The chemical problem at this site is to cover a mixed surface. Its β-strands and adjoining loops present hydrophobic side chains among acidic and basic ones, so a binder must shield the former from water without burying charges that lack a partner. The target is a secretion system C-terminal sorting domain-containing protein from Candidatus Marinimicrobia, possibly just one domain of it, and the binder is an antibody Fv. All structures and binding effects here are computed predictions rather than laboratory measurements.

Target sequence: MAENYALDPAYPNPFNVPFTLPFSLNESMHVTVDLFTLNGRKLMTVVDYDFGTGNHELMVNTDNLASDLYVVRTVINGHPNLQKVVLLK

Starting design: VH: EVQLVESGGDLVKPGGSLKLSCAASRFTFSNYWMSWVRQTPDKRLEWVATITSRGGATYYPDSVKGRFTISRDNAKNTLYLQMSSLRSEDTAMYYCARDEDTPMDYWGQGTSVTVSS VL: DVVMTQTPLSLPVSLGDQASISCRSSQSLLHDVGFTYLHWYLQKPGQSPKVLMYKASNRFSGVSDRFSGSGSGTDFTLKISRVEAEDLGVYFCSQHSVVYATFGAGTKLELK

The predicted pose of the binder on its target:
């Protein structure tokens, strides 16, 4: 039901490097963010870190990627969330 | 090619402890989640632990939670599994595996643990 | 707990046969953005498991196009169009998303 966090859509989307991933935490939680191709090949780890209470905005730099559709996996306190992001150079 | 080499398997009495190691090479170890999977004598596969890329979080099934601890040393490209309070049902071949957003794409050769009196 | 049920447990074949292995999960494996977290592994005699197929229908690098995976939701199939000697071994299906993995009991592909 209600969780102690909120994860918002990445923006801008489509993006032309970088994009921002906003989230908010009601208590300290572990957050991982990873970027994948649509077929599931891992491209990078963005963060693997404990974040404190409050609002957070992660900037994700994908300078070495071609225009394409990618998947952002965000795991907050063990709960996975997947989003599609579109790189349009 | 990714290389994973496990070591430290042994014969141990029930209640005993054992620490397994997995040496990783030929990839950027610190970019990947790592897992331990065991294969019991009946050949079934059972996941036993996962650790995130930089060690910020660890995960276990109930069968080993509180008895096993996964850890990693990214400076040494080494994954560990500390096992304690060992039981006969922990007898298995233990594999380390690289864990992407699934699957576990590369596995080591395994190290054998036998828990017997 | 997600239970993975494989059938058959033993599949005797002749070289050149088509083979089909079934895997059923107790819960849907379809997740956000359309990923299906169902994977196939092959363990050849004397070796550790190696990934064969991932996310239901994707062949891992270097895997022959004789292998194909299909299915969605809870029912999945691995097919081998023409069995070769190098295909013999035990096939495992697995559900695995982020922090939780379970495996089927295995299907042994062996010569008649």

The prefixes H: and L: mark the antibody's heavy and light chains, each numbered sequentially, and residues without a prefix belong to the target. Each step is compared with the parent sequence, the best design so far.

## Step 1: L:F35

L:F35→N, in CDR-L1, leaves predicted binding essentially unchanged. The phenylalanine lies against target L38 and V71, whereas the small, polar asparagine only grazes L82. Elsewhere, the H:G55 backbone gains a hydrogen bond to D48. The ring appears dispensable, but the mutation is not kept.

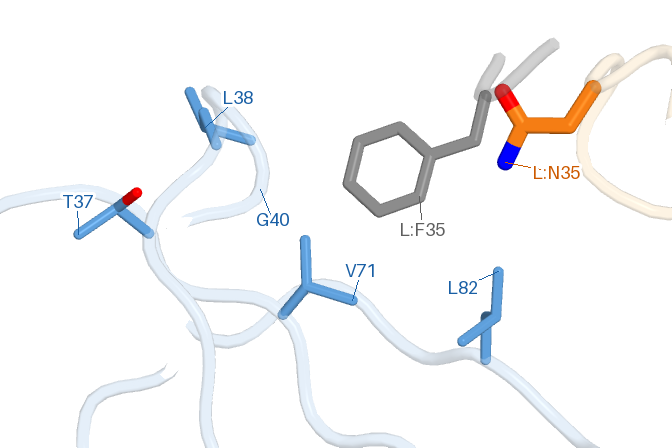
L:F35→N near target L38, V71 and L82, with the old side chain gray, the new one orange and target residues blue. Each close-up shows one of several predicted models, with close polar atoms joined by dashes; the text follows the consensus of the predictions, so the two can differ.

## Step 2: H:Y32

H:Y32→N, in CDR-H1, is predicted to boost binding. The tyrosine rests on target K42, which the asparagine hardly reaches, and H:D101 loses its salt bridge with R73. These losses do not explain the gain, though a smaller residue may let the loop settle more comfortably. The mutation enters the parent sequence.

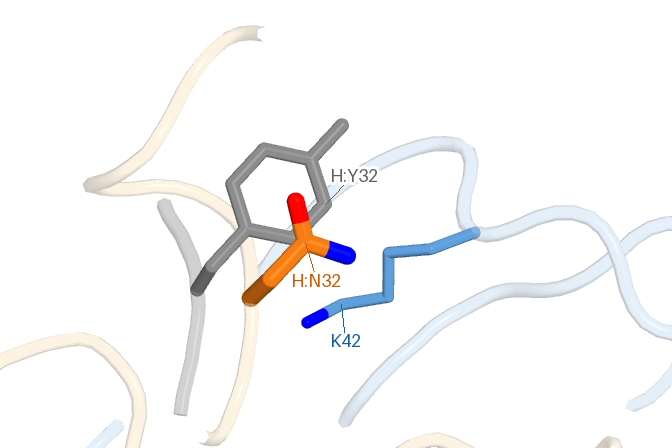
H:Y32→N beside target K42.

## Step 3: H:N31

H:N31→R brings a large predicted loss and is discarded. In the parent sequence, this CDR-H1 asparagine hydrogen-bonds to target T45 and, through its backbone, to K42. With arginine, no reliable complex emerges. A long, positive side chain probably suits neither this close approach nor the neighboring lysine.

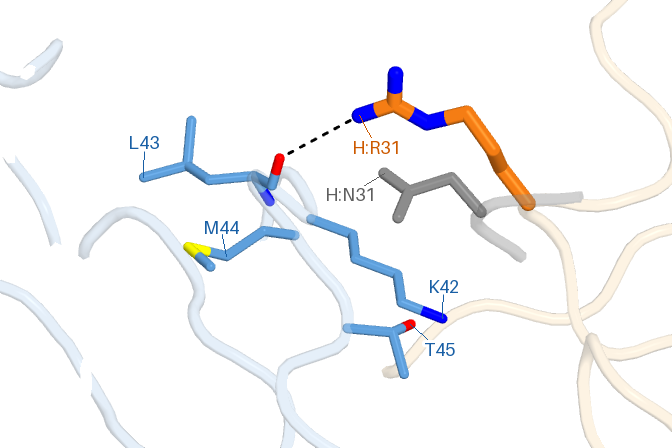
H:N31→R beside target K42, L43, M44 and T45.

## Step 4: L:K55

L:K55→Q, in CDR-L2, is expected to reduce affinity. The lysine has no stable contact, and the glutamine just brushes target N39 and G40. The H:D101 salt bridge with R73 returns and the light chain gains some packing, but H:N31 and H:R54 lose hydrogen bonds to T45. In this background, the trade seems unfavorable. The parent sequence stands.

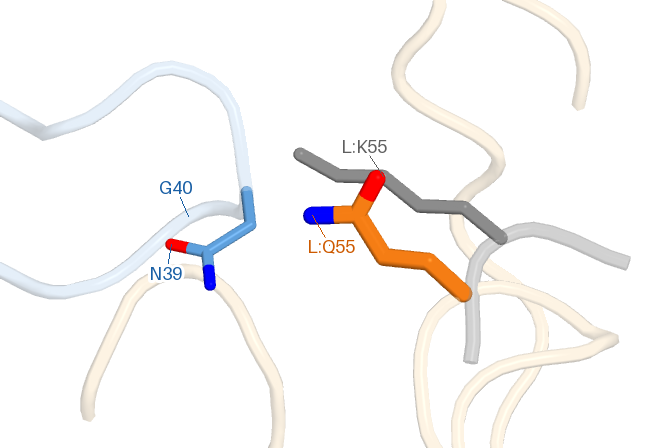
L:K55→Q near target N39 and G40.

## Step 5: H:E100

H:E100→D, in CDR-H3, is predicted to diminish binding. Both acids lie against target K42, but aspartate is shorter by a methylene group. Although H:D101 gains contact with R73, H:N31 and H:R54 again lose hydrogen bonds to T45. Reach may therefore matter as well as charge, and glutamate stays.

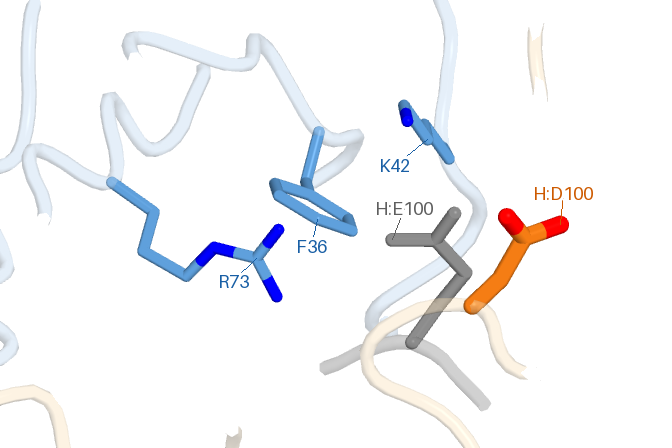
H:E100→D among target F36, K42 and R73.

## Step 6: H:T52

H:T52→I is expected to reduce affinity sharply. This CDR-H2 threonine sits against target T32 and hydrogen-bonds to D48, while the isoleucine variant cannot be placed with confidence. Isoleucine retains the branched shape but adds bulk and lacks the hydroxyl, which plausibly deprives D48 of a partner. The mutation is dropped.

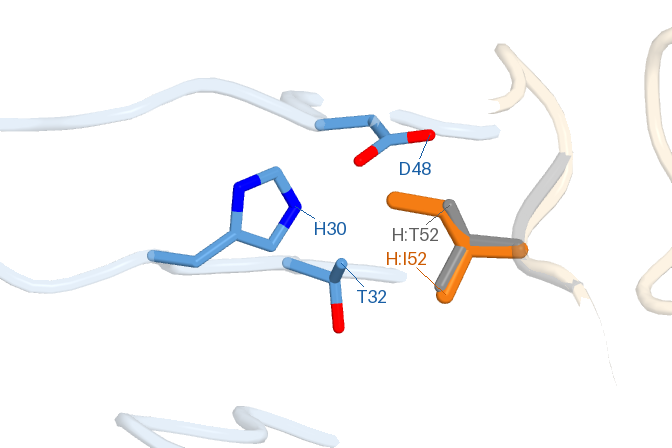
H:T52→I laid onto the parent's pose, near target H30, T32 and D48.

## Step 7: H:T52

H:T52→Y gives a large predicted loss, again without a dependable binding mode. Tyrosine has a hydroxyl, but carries it at the far end of a ring, where it is unlikely to replace threonine's bond to D48. The space beside T32 seems to call for something both small and polar, and threonine remains.

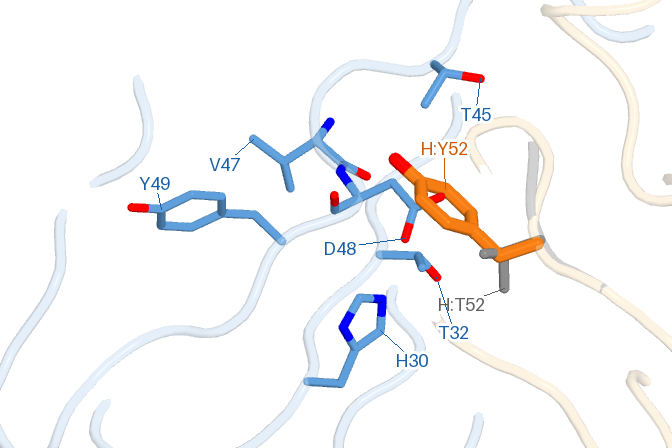
H:T52→Y laid onto the parent's pose, near target H30, T32, T45 and D48.

## Step 8: H:N31, L:Y37, L:Y54 and L:V98

H:N31→D, L:Y37→R, L:Y54→D and L:V98→Q together are predicted to diminish binding greatly, and are set aside. In the parent sequence, H:N31 bonds to target K42 and T45, L:Y37 covers L82, the framework residue L:Y54 skims N39, and L:V98 meets V75 and P80. The variant has no trustworthy placement. Putting a charge against hydrophobic L82 could be costly, but no single mutation can be blamed.

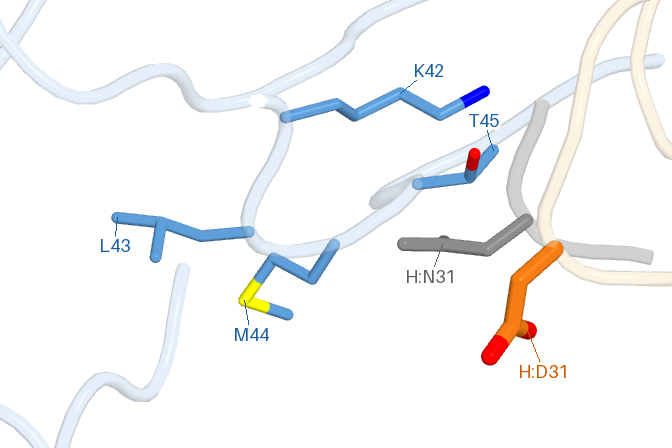
H:N31→D, from this combination, beside target K42, M44 and T45.

## Step 9: H:N31, H:W33, H:S53 and H:G56

Combining H:N31→Y, H:W33→Y, H:S53→D and H:G56→L produces a large predicted loss. The original H:N31 and H:S53 hydrogen-bond to target K42 and T45, H:W33 leans on T32, and the H:G56 backbone bonds to H30 and D48. No credible complex remains. Added bulk in closely fitted loops, or an acid near D48, may be responsible. None of the mutations is retained.

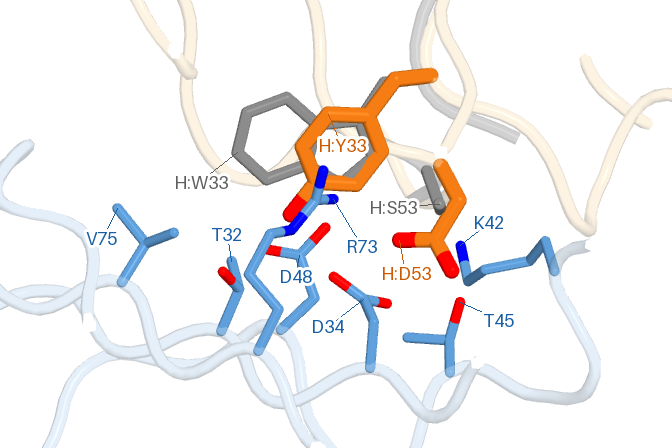
H:W33→Y and H:S53→D laid onto the parent's pose, near target T32, D34, T45 and D48.

## Step 10: H:N31, H:D101, L:F35 and L:K55

H:N31→D, H:D101→W, L:F35→L and L:K55→Q together are predicted to boost binding greatly, and this variant becomes the parent sequence. In CDR-H3, H:D101 touches only target F36, whereas the tryptophan spreads across F36, R73 and L82. An indole suits such a patch because it can cover hydrophobic groups and lie against arginine.

H:D31 keeps a backbone bond to K42 and bonds to T45 through its backbone too, placing an acid near the lysine. L:L35 gives up most of the phenylalanine's packing, and L:Q55 lightly touches N39 and G40. The H:E100 backbone now bonds to R73, and H:T102 to the G40 backbone, while CDR-H2 loses some hydrogen bonds. Tryptophan is an attractive explanation, but the credit belongs to the set, which even includes the mutation that was unfavorable alone in step 4.

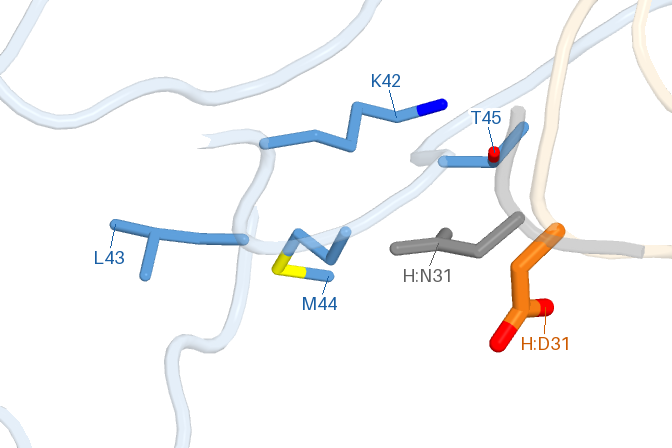
H:N31→D, from this combination, with target K42, L43, M44 and T45.

## Step 11: L:V98

L:V98→Q, in CDR-L3, is expected to enhance affinity markedly and joins the parent sequence. Valine contacts target R73 and P80, while glutamine scarcely meets P80, so the benefit is probably indirect. H:W33 leaves R73 and gains a hydrogen bond to D34, and the H:G56 backbone regains its bond to D48. These changes seem to outweigh H:W101 leaving L82 and H:E100 approaching the like-charged D34. Its presence in step 8 shows how a combination can hide a useful mutation.

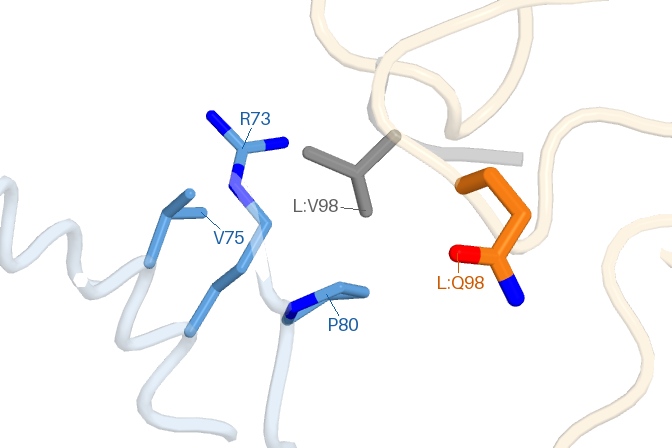
L:V98→Q near target R73, V75 and P80.

## Step 12: L:L35

L:L35→F makes no appreciable difference to predicted binding. Leucine now touches target V71, and the restored ring extends to L38, G40 and L82 as well, but L:V33 loses its backbone hydrogen bond to K84. As in step 1, broader contact here brings no clear benefit. Leucine stays.

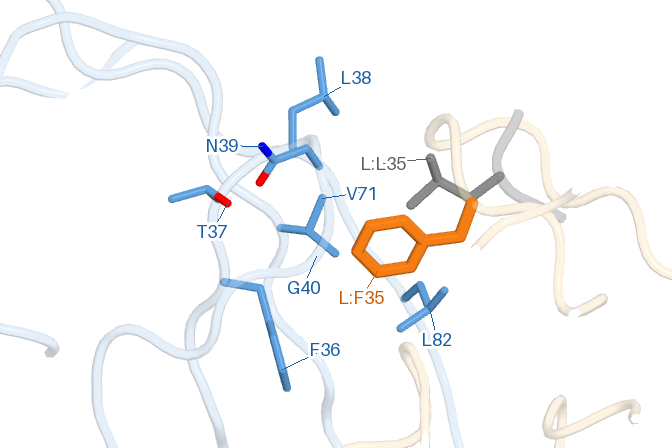
L:L35→F among target L38, G40, V71 and L82.

## Step 13: H:N32, H:A57, L:V33 and L:Y37

The set H:N32→S, H:A57→L, L:V33→I and L:Y37→H is expected to reduce affinity severely and is not adopted. H:N32 has little contact to lose, but H:A57 sits against target H30, L:V33 lies along L82, Q83 and K84, and L:Y37 covers L82. The variant yields no convincing arrangement. Crowding or poorer coverage of L82 could explain this, though the effects cannot be separated.

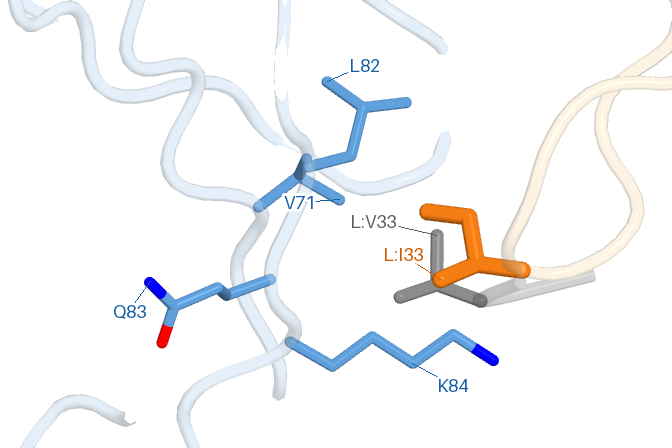
L:V33→I near target V71, L82, Q83 and K84.

## Step 14: H:R54, H:Y59, H:W101 and L:V99

With H:R54→A, H:Y59→S, H:W101→Y and L:V99→Q, the predicted loss is large and the binding mode uncertain. In the parent sequence, H:R54 rests on target T45 and D48, H:Y59 on G78, and H:W101 on R73, V75 and P80, while L:V99 only skirts V75 and G78. Shrinking the heavy-chain residues together probably removes too much buried surface, although no mutation is isolated. The parent sequence is unchanged.

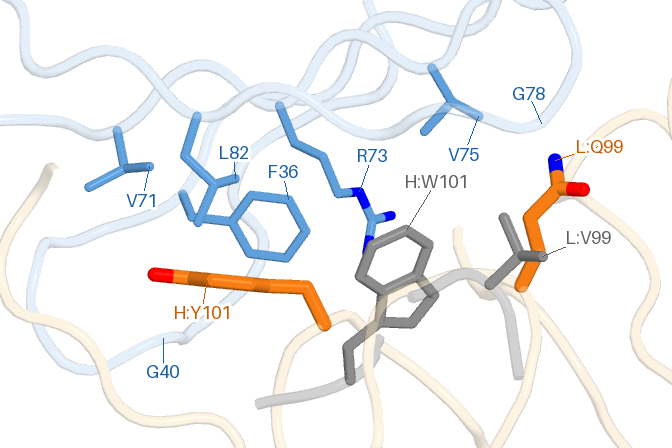
H:W101→Y and L:V99→Q near target F36, R73, V75 and G78.

## Step 15: L:Y37

L:Y37→D, in CDR-L1, is predicted to diminish binding steeply. Tyrosine covers target L82, whereas aspartate makes no lasting contact. H:W101 picks up F36 and L82, but H:D31 loses its backbone bond to T45 and H:W33 its bond to D34. A short, charged group is poor cover for leucine, and the ring may also help position the Fv. Tyrosine is retained.

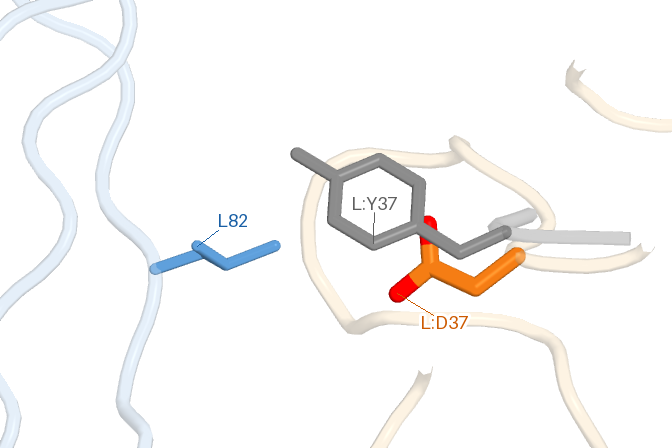
L:Y37→D beside target L82.

## Step 16: L:H31

After L:H31→P, in CDR-L1, expected affinity stays about level. Histidine touches target L82 and proline makes no persistent contact, while L:Q98 settles against P80. The histidine's contact thus looks less important than that of L:Y37 with the same leucine. The mutation is not carried forward.

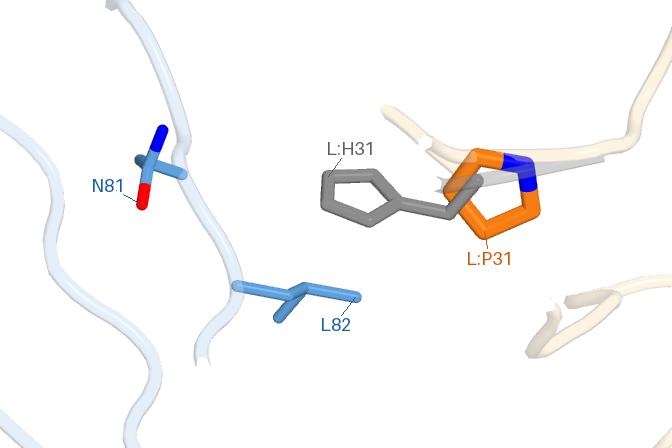
L:H31→P near target N81 and L82.

## Step 17: H:A57

H:A57→V, in CDR-H2, results in a predicted loss. Both side chains meet target H30, but with valine the neighboring H:G56 backbone no longer bonds to D48. The branched side chain may push this turn out of position, so alanine stays.

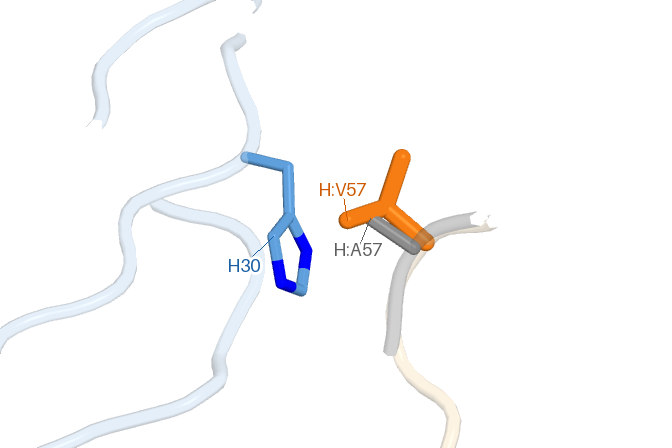
H:A57→V against target H30.

## Step 18: H:T52, H:R54, L:L35 and L:Y54

H:T52→K, H:R54→K, L:L35→Y and L:Y54→A are jointly expected to reduce affinity greatly, and are rejected. The original H:T52 and H:R54 engage target D48, L:L35 meets V71, and L:Y54 hardly touches N39. No well-defined complex is found. Lysine complements the charge of D48, but steps 6 and 7 suggest that H:T52 tolerates extra bulk poorly. That makes it a suspect, without isolating it.

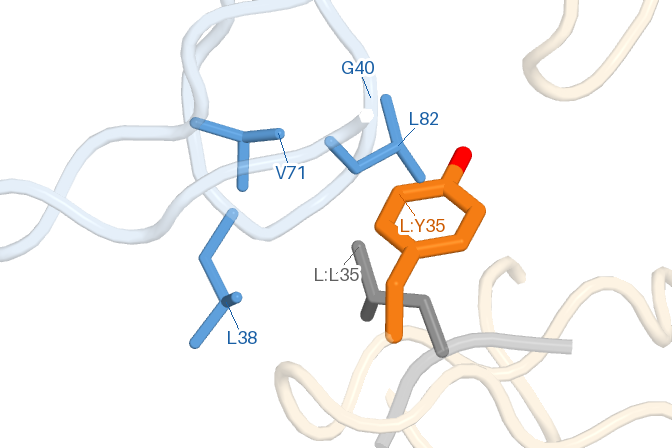
L:L35→Y near target L38, G40, V71 and L82.

## What the target asks of a binder

The best design is the one from step 11, carrying H:N31→D, H:Y32→N, H:D101→W, L:F35→L, L:K55→Q and L:V98→Q. It is predicted to bind far better than the starting design, with a confidently modelled interface.

Final design: VH: EVQLVESGGDLVKPGGSLKLSCAASRFTFSDNWMSWVRQTPDKRLEWVATITSRGGATYYPDSVKGRFTISRDNAKNTLYLQMSSLRSEDTAMYYCARDEWTPMDYWGQGTSVTVSS VL: DVVMTQTPLSLPVSLGDQASISCRSSQSLLHDVGLTYLHWYLQKPGQSPKVLMYQASNRFSGVSDRFSGSGSGTDFTLKISRVEAEDLGVYFCSQHSQVYATFGAGTKLELK

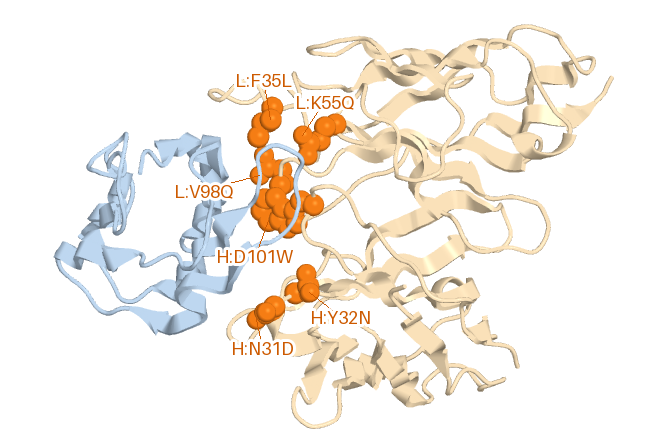
The whole final complex, with the target pale blue, the binder pale orange and side chains that differ from the start as orange spheres.

Along target H30, T32, T45 and D48, the predictions favor compact residues that preserve hydrogen bonds: threonine at H:52, serine at H:53, glycines at H:55 and H:56, and alanine at H:57. Nearby, H:R54 lies over T45 and D48, H:W33 bonds to D34, and small polar or acidic residues at H:31 and H:32 suit the area around K42.

In the center, they favor the long acid H:E100, which forms salt bridges with K42 and R73 in the final model. Beside it, H:W101 covers R73, V75 and P80, although its benefit is seen only in combination. Glutamine is preferred to valine at L:98, apparently through its effect on other contacts.

On the light-chain side, the predictions favor tyrosine at L:37 over L82, with L:V33 lying along L82 to K84, while L:31 and L:35 are more permissive. They disfavor larger residues at H:52 and H:57, arginine at H:31, a shortened acid at H:100 and an acid at L:37. Preserving the heavy chain's hydrogen-bond network generally appears to matter more than adding contact area.